Client: A methionine on one of the target's helices is the landmark of this site. The target is a putative pre-16S rRNA nuclease, and my design is an 82-residue minibinder.

Target: MARILSIDYGKKRTGIAVTDPLQIIATGLTTVETPQLFKFLKEYFAKEQVELIIMGEPKNMDDSDTHATPLVKQAVARLKKEFPAIPVKMVDERFTSKMASQAMIDMGMKKKQRQNKALVDEIAATILLQEYLRSIS

Starting binder: MSEREKRRRLRKMMRILIIMNIITRKLEEAGLADDPDDVTAEEVARFEERVLRHGYVTPEHEREFRRMFRRFLRLLARAARR

Computed backbone of the complex, before any changes:
């Protein structure tokens, strides 16, 4: 098996998580500035075998598109063009940010730490990927 | 305990362990986890794997989690002072 990589795509910052090669555990990898995402992915894929990219599908709680939907669609199109050997799967991310925030509250994290956007993005990408792994097991 | 409750407990613990792992790794990378008694990101990941492979949260898992979580909170509090 090869790794699965998840992307919590954002306008300014993008959170990234990966599995181990046996696809047992999702772990946070990094948060990058979004303009640097494709450079990062090119370098990462040169070093690690990735068989699947999970992309969060941005939707409002009422299932309507967000302002981020056109940006995510553009990112997916570019992923398919630049990395045609790696499938991209869309998964629902509507609750991952809320789950990340609630878990941080449950742990007793202070408000200042919960407002660290890069940390929240990386956590959200990891939760998305772990929930995906649970869904296929 | 019902199967639904077992799954709910597992998901809740996994979310907390994900956060602990990420934060601990970042503190290690920043040089802020320098006490030999500090919980490590590797330790959290190994525990996470054991619980996932077991398939549900046992009382022994909860006791180990609580000990690990207390060590994590001490690390987090110390790092916050720097």
């Amino acid at each position: 098996m090869a790794r699965i990589l998840s992307i919590d795509y954002g306008k300014k910052r993008t959170g990234i998580a990966v599995t181990d090669p046996l696809q047992i555990i999702a772990t946070g990898l990094t948060t990058v500035e979004t303009p640097q995402l494709f450079k990062f992915l090119k370098e990462y894929f040169a070093k690690e075998q990735v068989e699947l990219i999970i992309m969060g599908e941005p939707k409002n709680m009422d299932d309507s598109d967000t302002h981020a939907t056109p940006l995510v669609k553009q990112a997916v199109a570019r992923l398919k063009k630049e990395f045609p050997a790696i499938p991209v799967k869309m998964v629902d991310e509507r609750f991952t940010s809320k789950m990340a925030s609630q878990a941080m509250i449950d742990m007793g994290m202070k408000k200042k730490q919960r407002q660290n956007k890069a940390l929240v993005d990386e956590i959200a990408a990891t939760i998305l990927l772990q929930e995906y792994l649970r869904s296929i097991s | 305990m019902s199967e639904r409750e077992k799954r709910r407990r597992l998901r809740k613990m996994m979310r907390i362990l994900i956060i602990m792992n990420i934060i601990t790794r970042k503190l290690e990378e920043a040089g802020l986890a320098d006490d030999p008694d500090d919980v490590t990101a590797e330790e959290v990941a190994r525990f996470e794997e054991r619980v996932l492979r077991h398939g549900y949260v046992t009382p022994e898992h909860e006791r180990e989690f609580r000990r690990m979580f207390r060590r994590f909170l001490r690390l987090l509090a110390r790092a916050a002072r720097r």

Consultant: That methionine is the target's M107. All the structures and binding outcomes here are computed, not measured. Each mutant is compared with the baseline, meaning the best design so far.

Client: Rate E49W, in the binder's second helix: helps, hurts, or neutral?

Consultant: Hurts, by prediction. Neither the starting binder nor this mutant has a reliable placement on the target, so contacts can't explain it.

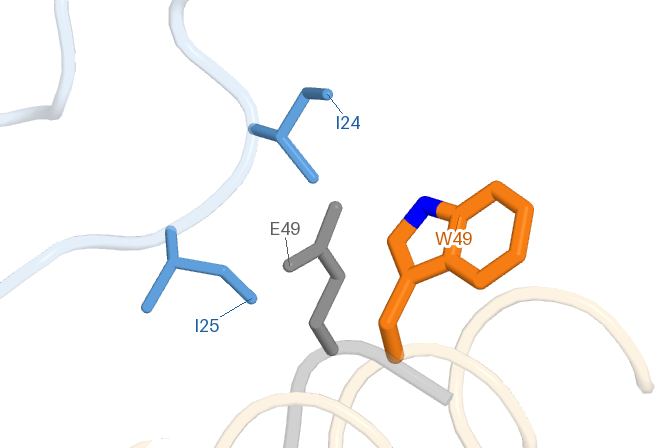
E49W near target I24 and I25, with the old side chain gray, the new one orange and target residues blue. Dashes in these pictures mark polar contacts in a single prediction; the text follows the consensus of the predictions, so the two can differ.

Client: Is M20L, in the first helix, a weaker or stronger partner for the target?

Consultant: Weaker, the prediction suggests. Leucine is hydrophobic like methionine, though less flexible, and the docking remains uncertain.

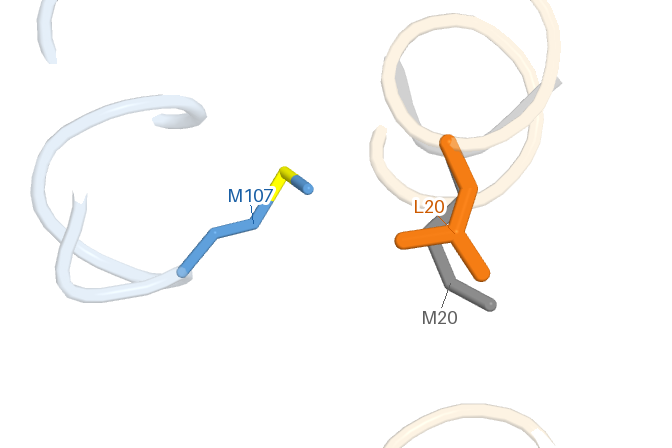
M20L beside target M107.

Client: How does I22Q, in the same helix, look for binding?

Consultant: Poor; predicted binding deteriorates. Trading a hydrophobic side chain for a polar one may matter, but there is no dependable pose to check.

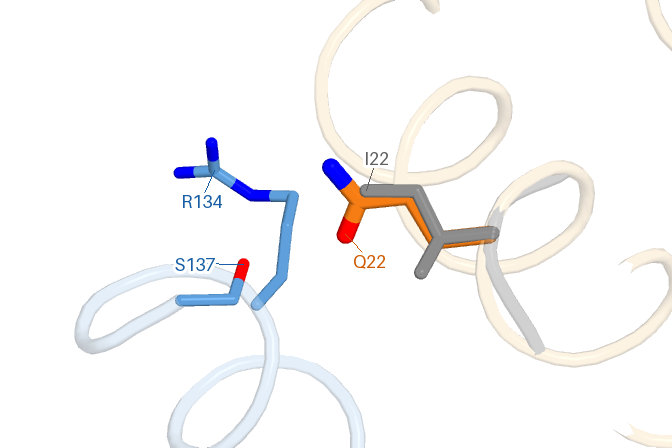
I22Q with target R134 and S137, the old binder laid onto the new pose.

Client: Does R25E, a turn further along, help or hurt?

Consultant: It is expected to hurt. The charge reverses, but with both placements uncertain, I can't name a partner that it affects.

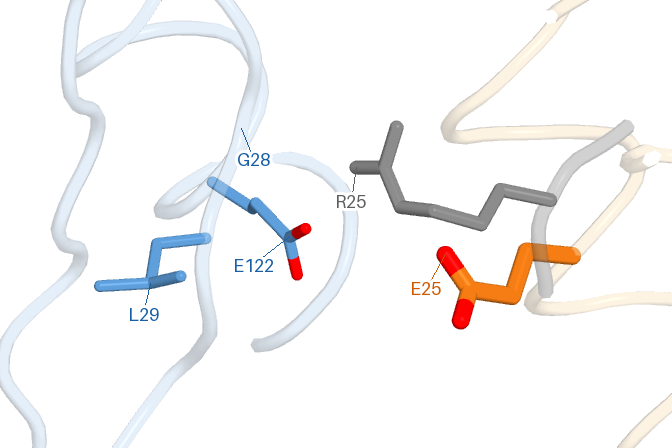
R25E with target G28, L29 and E122.

Client: Does M20I improve complementarity at the interface?

Consultant: No, modelled binding worsens, again without a trustworthy pose. Neither branched replacement matches methionine, which perhaps benefits from its flexibility.

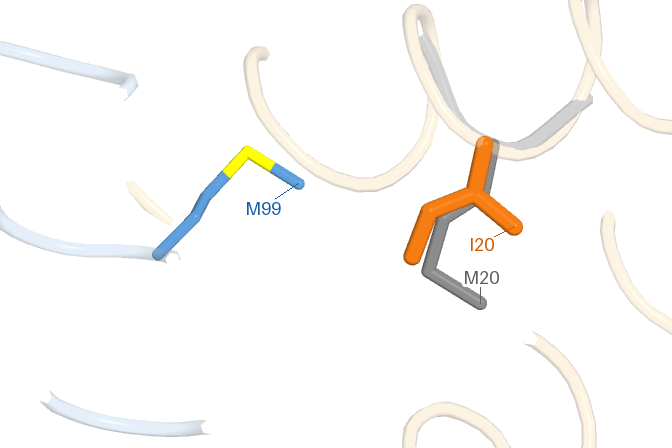
M20I with target M99, the old binder laid onto the new pose.

Client: How would you rate E49K?

Consultant: It hurts predicted binding. A positive charge replaces a negative one, but the docking stays unresolved. The starting binder is still the baseline.

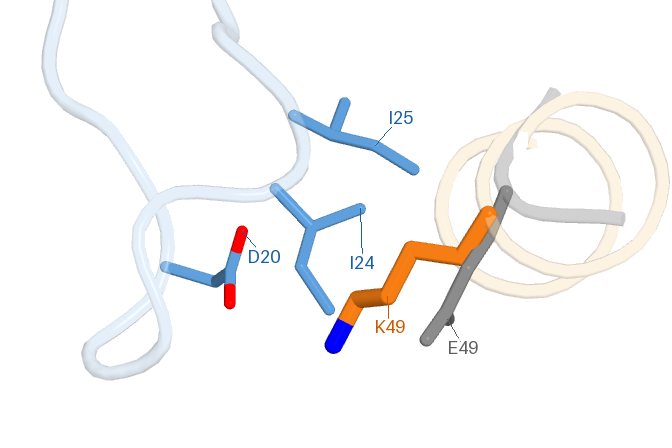
E49K near target D20, I24 and I25.

Client: Does A45F, in the second helix, make a weaker or stronger partner?

Consultant: Stronger, as modelled. The binder now has a credible pose, with F45 lying against the target's loop residue I25 and strand residue T27. The ring probably covers surface that alanine's methyl group cannot reach. A45F enters the baseline.

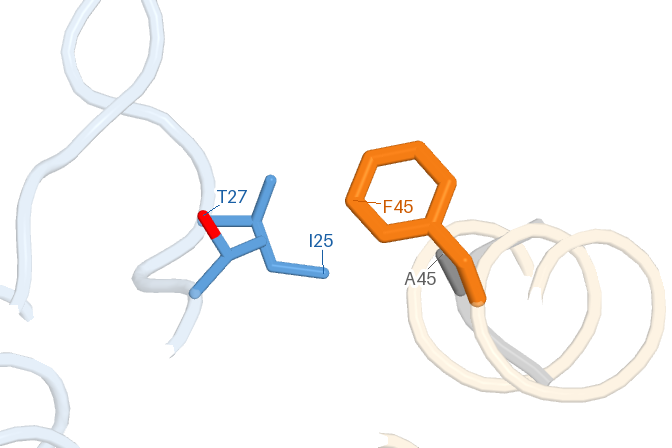
A45F with target I25 and T27.

Client: What is the outlook for I23V, in the first helix?

Consultant: Poor; computed binding declines. Binder I23 touches target M109 and L119, while valine keeps only L119. Binder K26 also loses its contact with L119. Isoleucine's extra carbon seems necessary to span this hydrophobic patch.

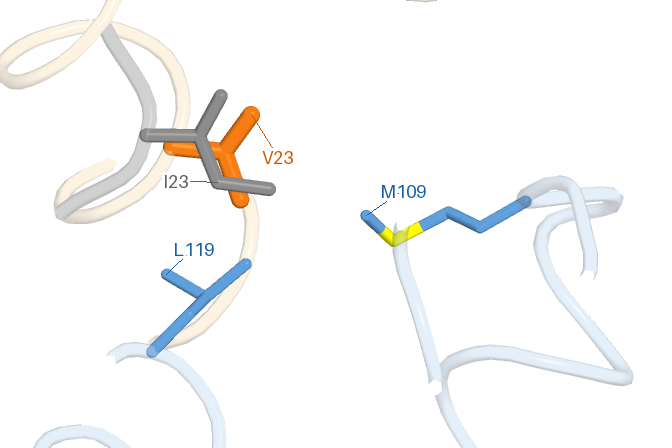
I23V with target M109 and L119.

Client: Does E48A, in the second helix, help or hurt?

Consultant: It hurts badly in the prediction. Binder E48 rests against target I25, and with alanine the binder has no convincing placement. Glutamate's carbon stem may supply packing that alanine is too short to provide.

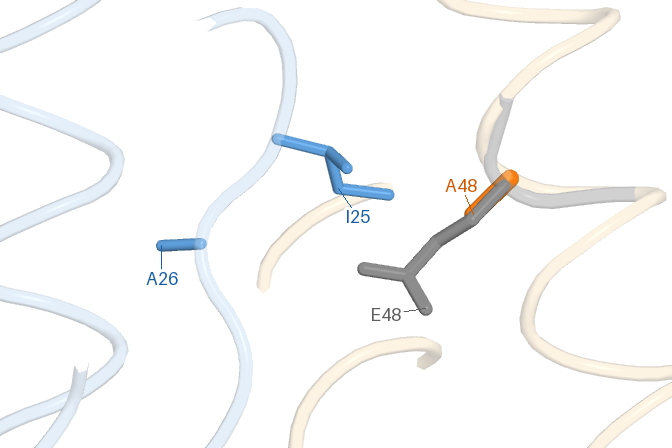
E48A laid onto the earlier design's pose, with target I25 and A26.

Client: Does I19Y, in the first helix, improve the fit?

Consultant: No, predicted binding worsens greatly. Binder I19 nestles among target A103, M104, M107 and I123, whereas the tyrosine mutant has no reliable pose. A large ring with a polar tip probably doesn't fit that hydrophobic pocket.

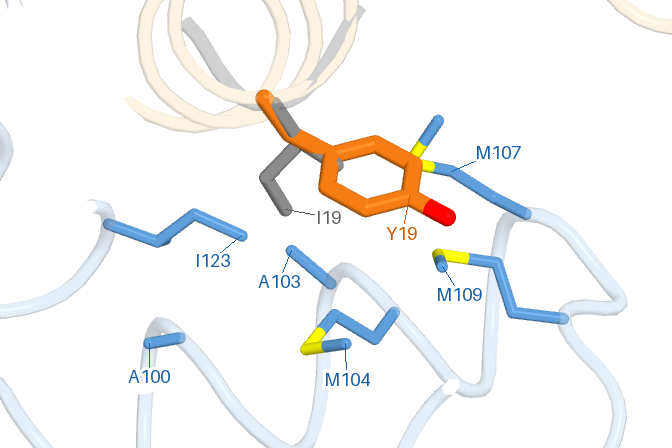
I19Y laid onto the earlier design's pose, with target residues including A103, M104, M107 and I123.

Client: Rate I16K, also in the first helix.

Consultant: It helps greatly, by prediction. Lysine keeps isoleucine's contact with target M107. Elsewhere, binder R11 gains a salt bridge to target E131, while binder F72 leaves M107. Lysine may suit an interface edge, packing with its stem while its charge stays in water. I16K joins A45F in the baseline.

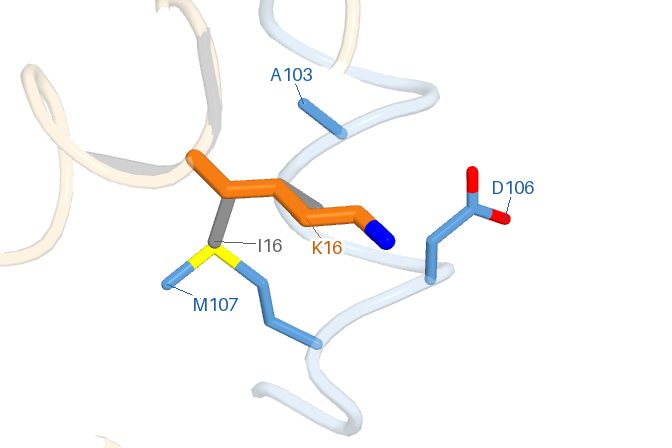
I16K with target A103, D106 and M107.

Client: Is the K16R mutant a weaker or stronger partner?

Consultant: Far weaker, as computed. Both side chains are positive and both lean on target M107, so the contacts don't explain the drop. Charge alone is apparently not what makes lysine suitable.

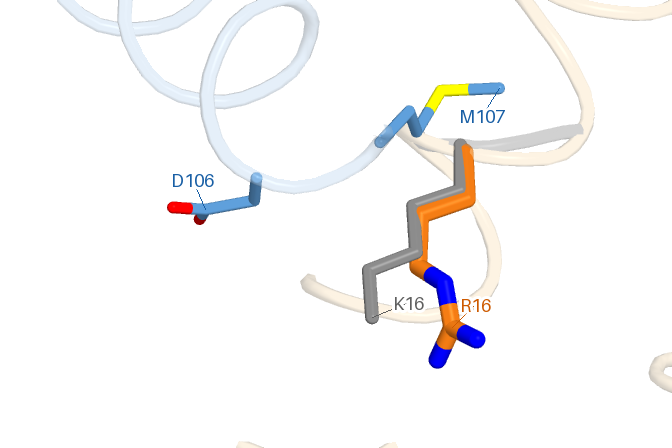
K16R with target D106 and M107.

Client: How does I22L look?

Consultant: Very poor; modelled binding falls sharply. Leucine meets target G28, E122 and I123, as isoleucine does. However, binder F45 loses target T27, and the salt bridge to target E131 passes from binder R11 to R15. Moving the side chain's branch point may shift how the whole binder sits.

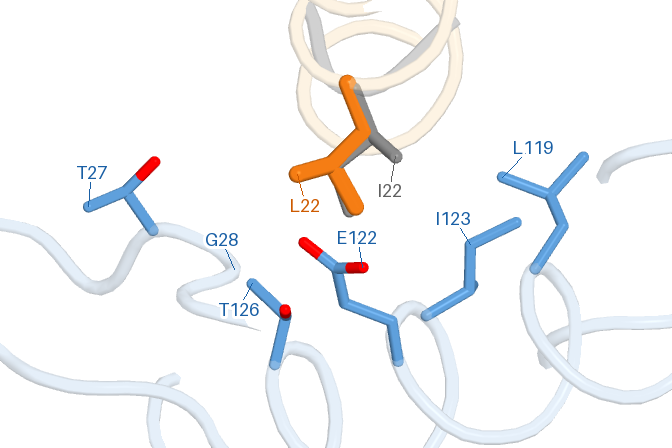
I22L among target residues including T27, G28, E122 and I123.

Client: Does E49T help or hurt?

Consultant: Hurts, according to the prediction. Either side chain only grazes target I25, but the mutant loses the bridge between binder R11 and target E131. Tryptophan and lysine also fall short of glutamate here, so its contribution may be indirect.

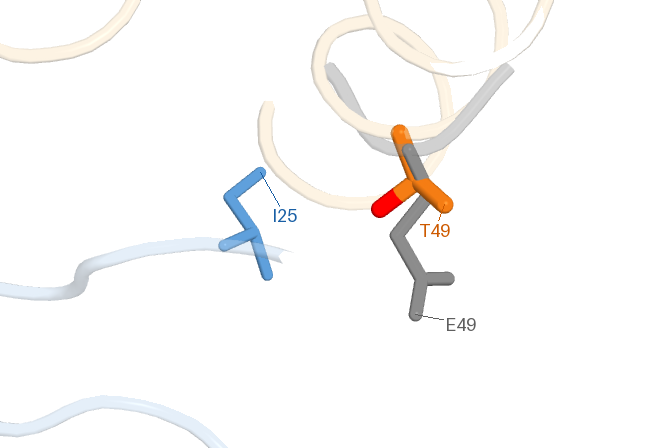
E49T near target I25.

Client: Does F69K, in the third helix, improve complementarity?

Consultant: Yes, predicted binding improves. Lysine retains phenylalanine's contact with target M107 and adds a hydrogen bond to the backbone of target D106. Binder M20, F65 and F72 also close in on M107, while binder I19 loses it. A slimmer side chain with a polar tip may let its neighbours gather around the methionine. F69K is carried forward.

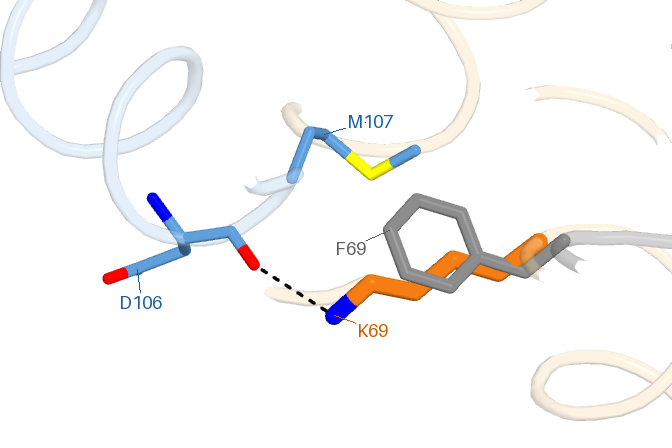
F69K with target D106 and M107.

Client: Rate I19W: helps, hurts, or neutral?

Consultant: Hurts severely, as modelled. In the baseline, binder I19 contacts target A103, M104 and I123; with tryptophan, the docking becomes unreliable. As with tyrosine, excess bulk is the likely cause.

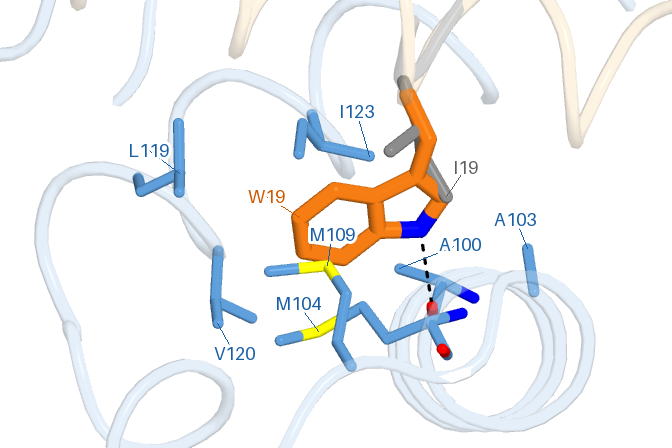
I19W among target residues including A103, M104 and I123.

Client: Is I18L, in the first helix, a weaker or stronger partner?

Consultant: Apparently neither; predicted binding is about the same. Both isomers lie against target T126, I127 and Q130. Binder M14 gains a backbone hydrogen bond to target Q130 and binder L52 reaches target I24, while binder I22 loses target E122. These changes may offset one another, and the baseline keeps I18.

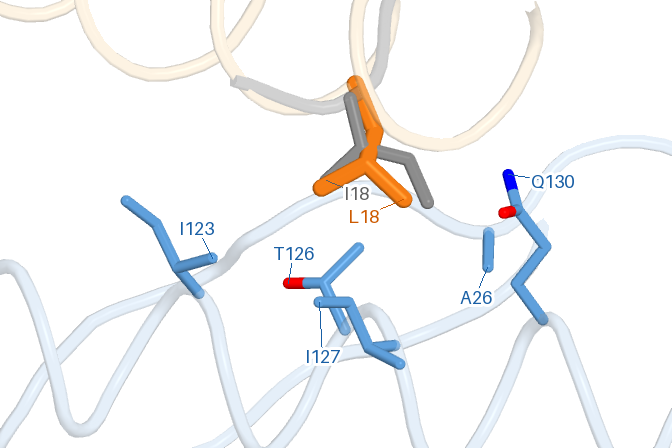
I18L among target residues including T126, I127 and Q130.

Client: How does E48Y look for binding?

Consultant: Unremarkable, with computed binding essentially unchanged. Tyrosine preserves the packing against target I25 and adds a hydrogen bond to target Q130, to no evident benefit. Taken with the alanine mutant, this suggests that reaching I25 matters more than charge. The baseline keeps E48.

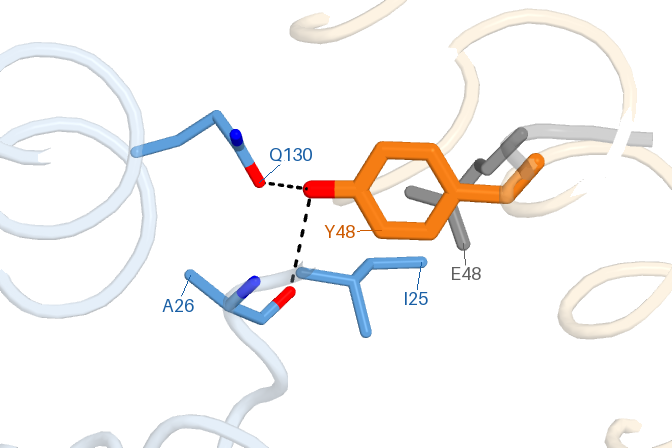
E48Y with target I25, A26 and Q130.

Client: Does I19V improve complementarity with the target?

Consultant: Yes, binding is predicted to improve. Valine keeps isoleucine's contacts with target A103, M104 and I123 and regains M107, while binder L73 now meets target G108. Given how both aromatic replacements fare, a smaller side chain probably lets the helix settle more snugly. I19V joins the baseline.

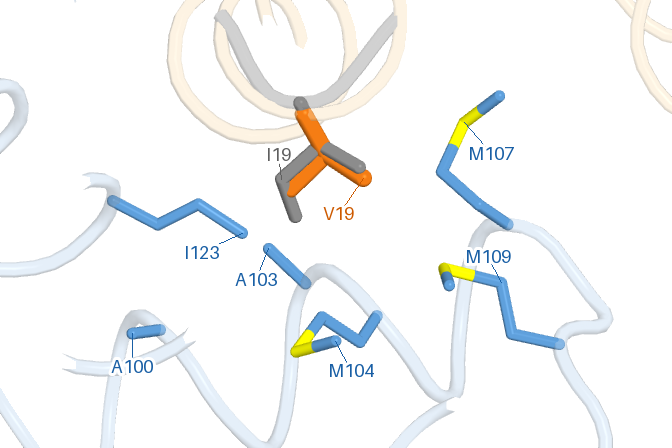
I19V among target residues including A103, M104, M107 and I123.

Client: Which design comes out best overall?

Consultant: I16K/V19 on the first helix, F45 on the second and K69 on the third describe it: in full, I16K/I19V/A45F/F69K. It is predicted to bind far better than the start, with a confidently modelled interface.

Its sequence: MSEREKRRRLRKMMRKLIVMNIITRKLEEAGLADDPDDVTAEEVFRFEERVLRHGYVTPEHEREFRRMKRRFLRLLARAARR

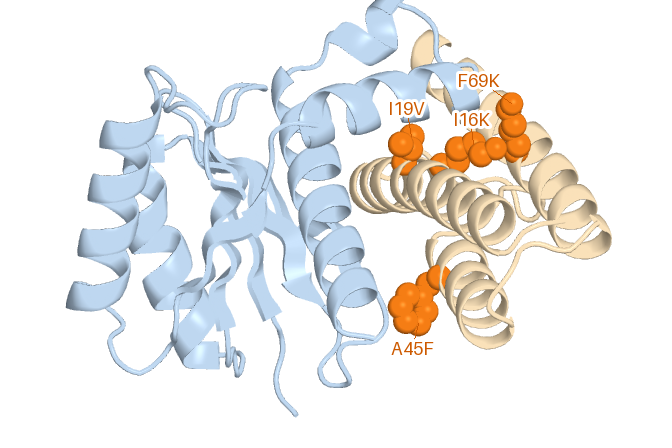
The whole final complex, with the target pale blue, the binder pale orange and the I16K/I19V/A45F/F69K side chains as orange spheres.

Client: So what does this target want from a binder?

Consultant: The predictions favor a closely fitted hydrophobic face on the binder's first helix. That means a small valine at 19 for the pocket beside target A103 and I123, isoleucine at 22 against target G28 and I123, and isoleucine at 23 to span target M109 and L119. Position 18 accepts isoleucine or leucine.

Around target M107, they favor a collar of binder M20, F65 and F72, with lysines at 16 and 69 contributing their stems and K69 bonding to the target's backbone. Over target I25, they favor phenylalanine at binder position 45 and a side chain long enough to pack at 48. Polar contacts complete the modelled interface: binder R11 and K26 pair with target E131 and E122 respectively, and binder R25 bonds to the backbone of target G28.

On the binder, the predictions argue against large rings at 19, shortening at 23 or 48, charge reversal at 25, and tryptophan, lysine or threonine at 49. They also warn against trusting conservative replacements such as K16R, M20L or I22L, since this site appears to select for shape as well as chemistry.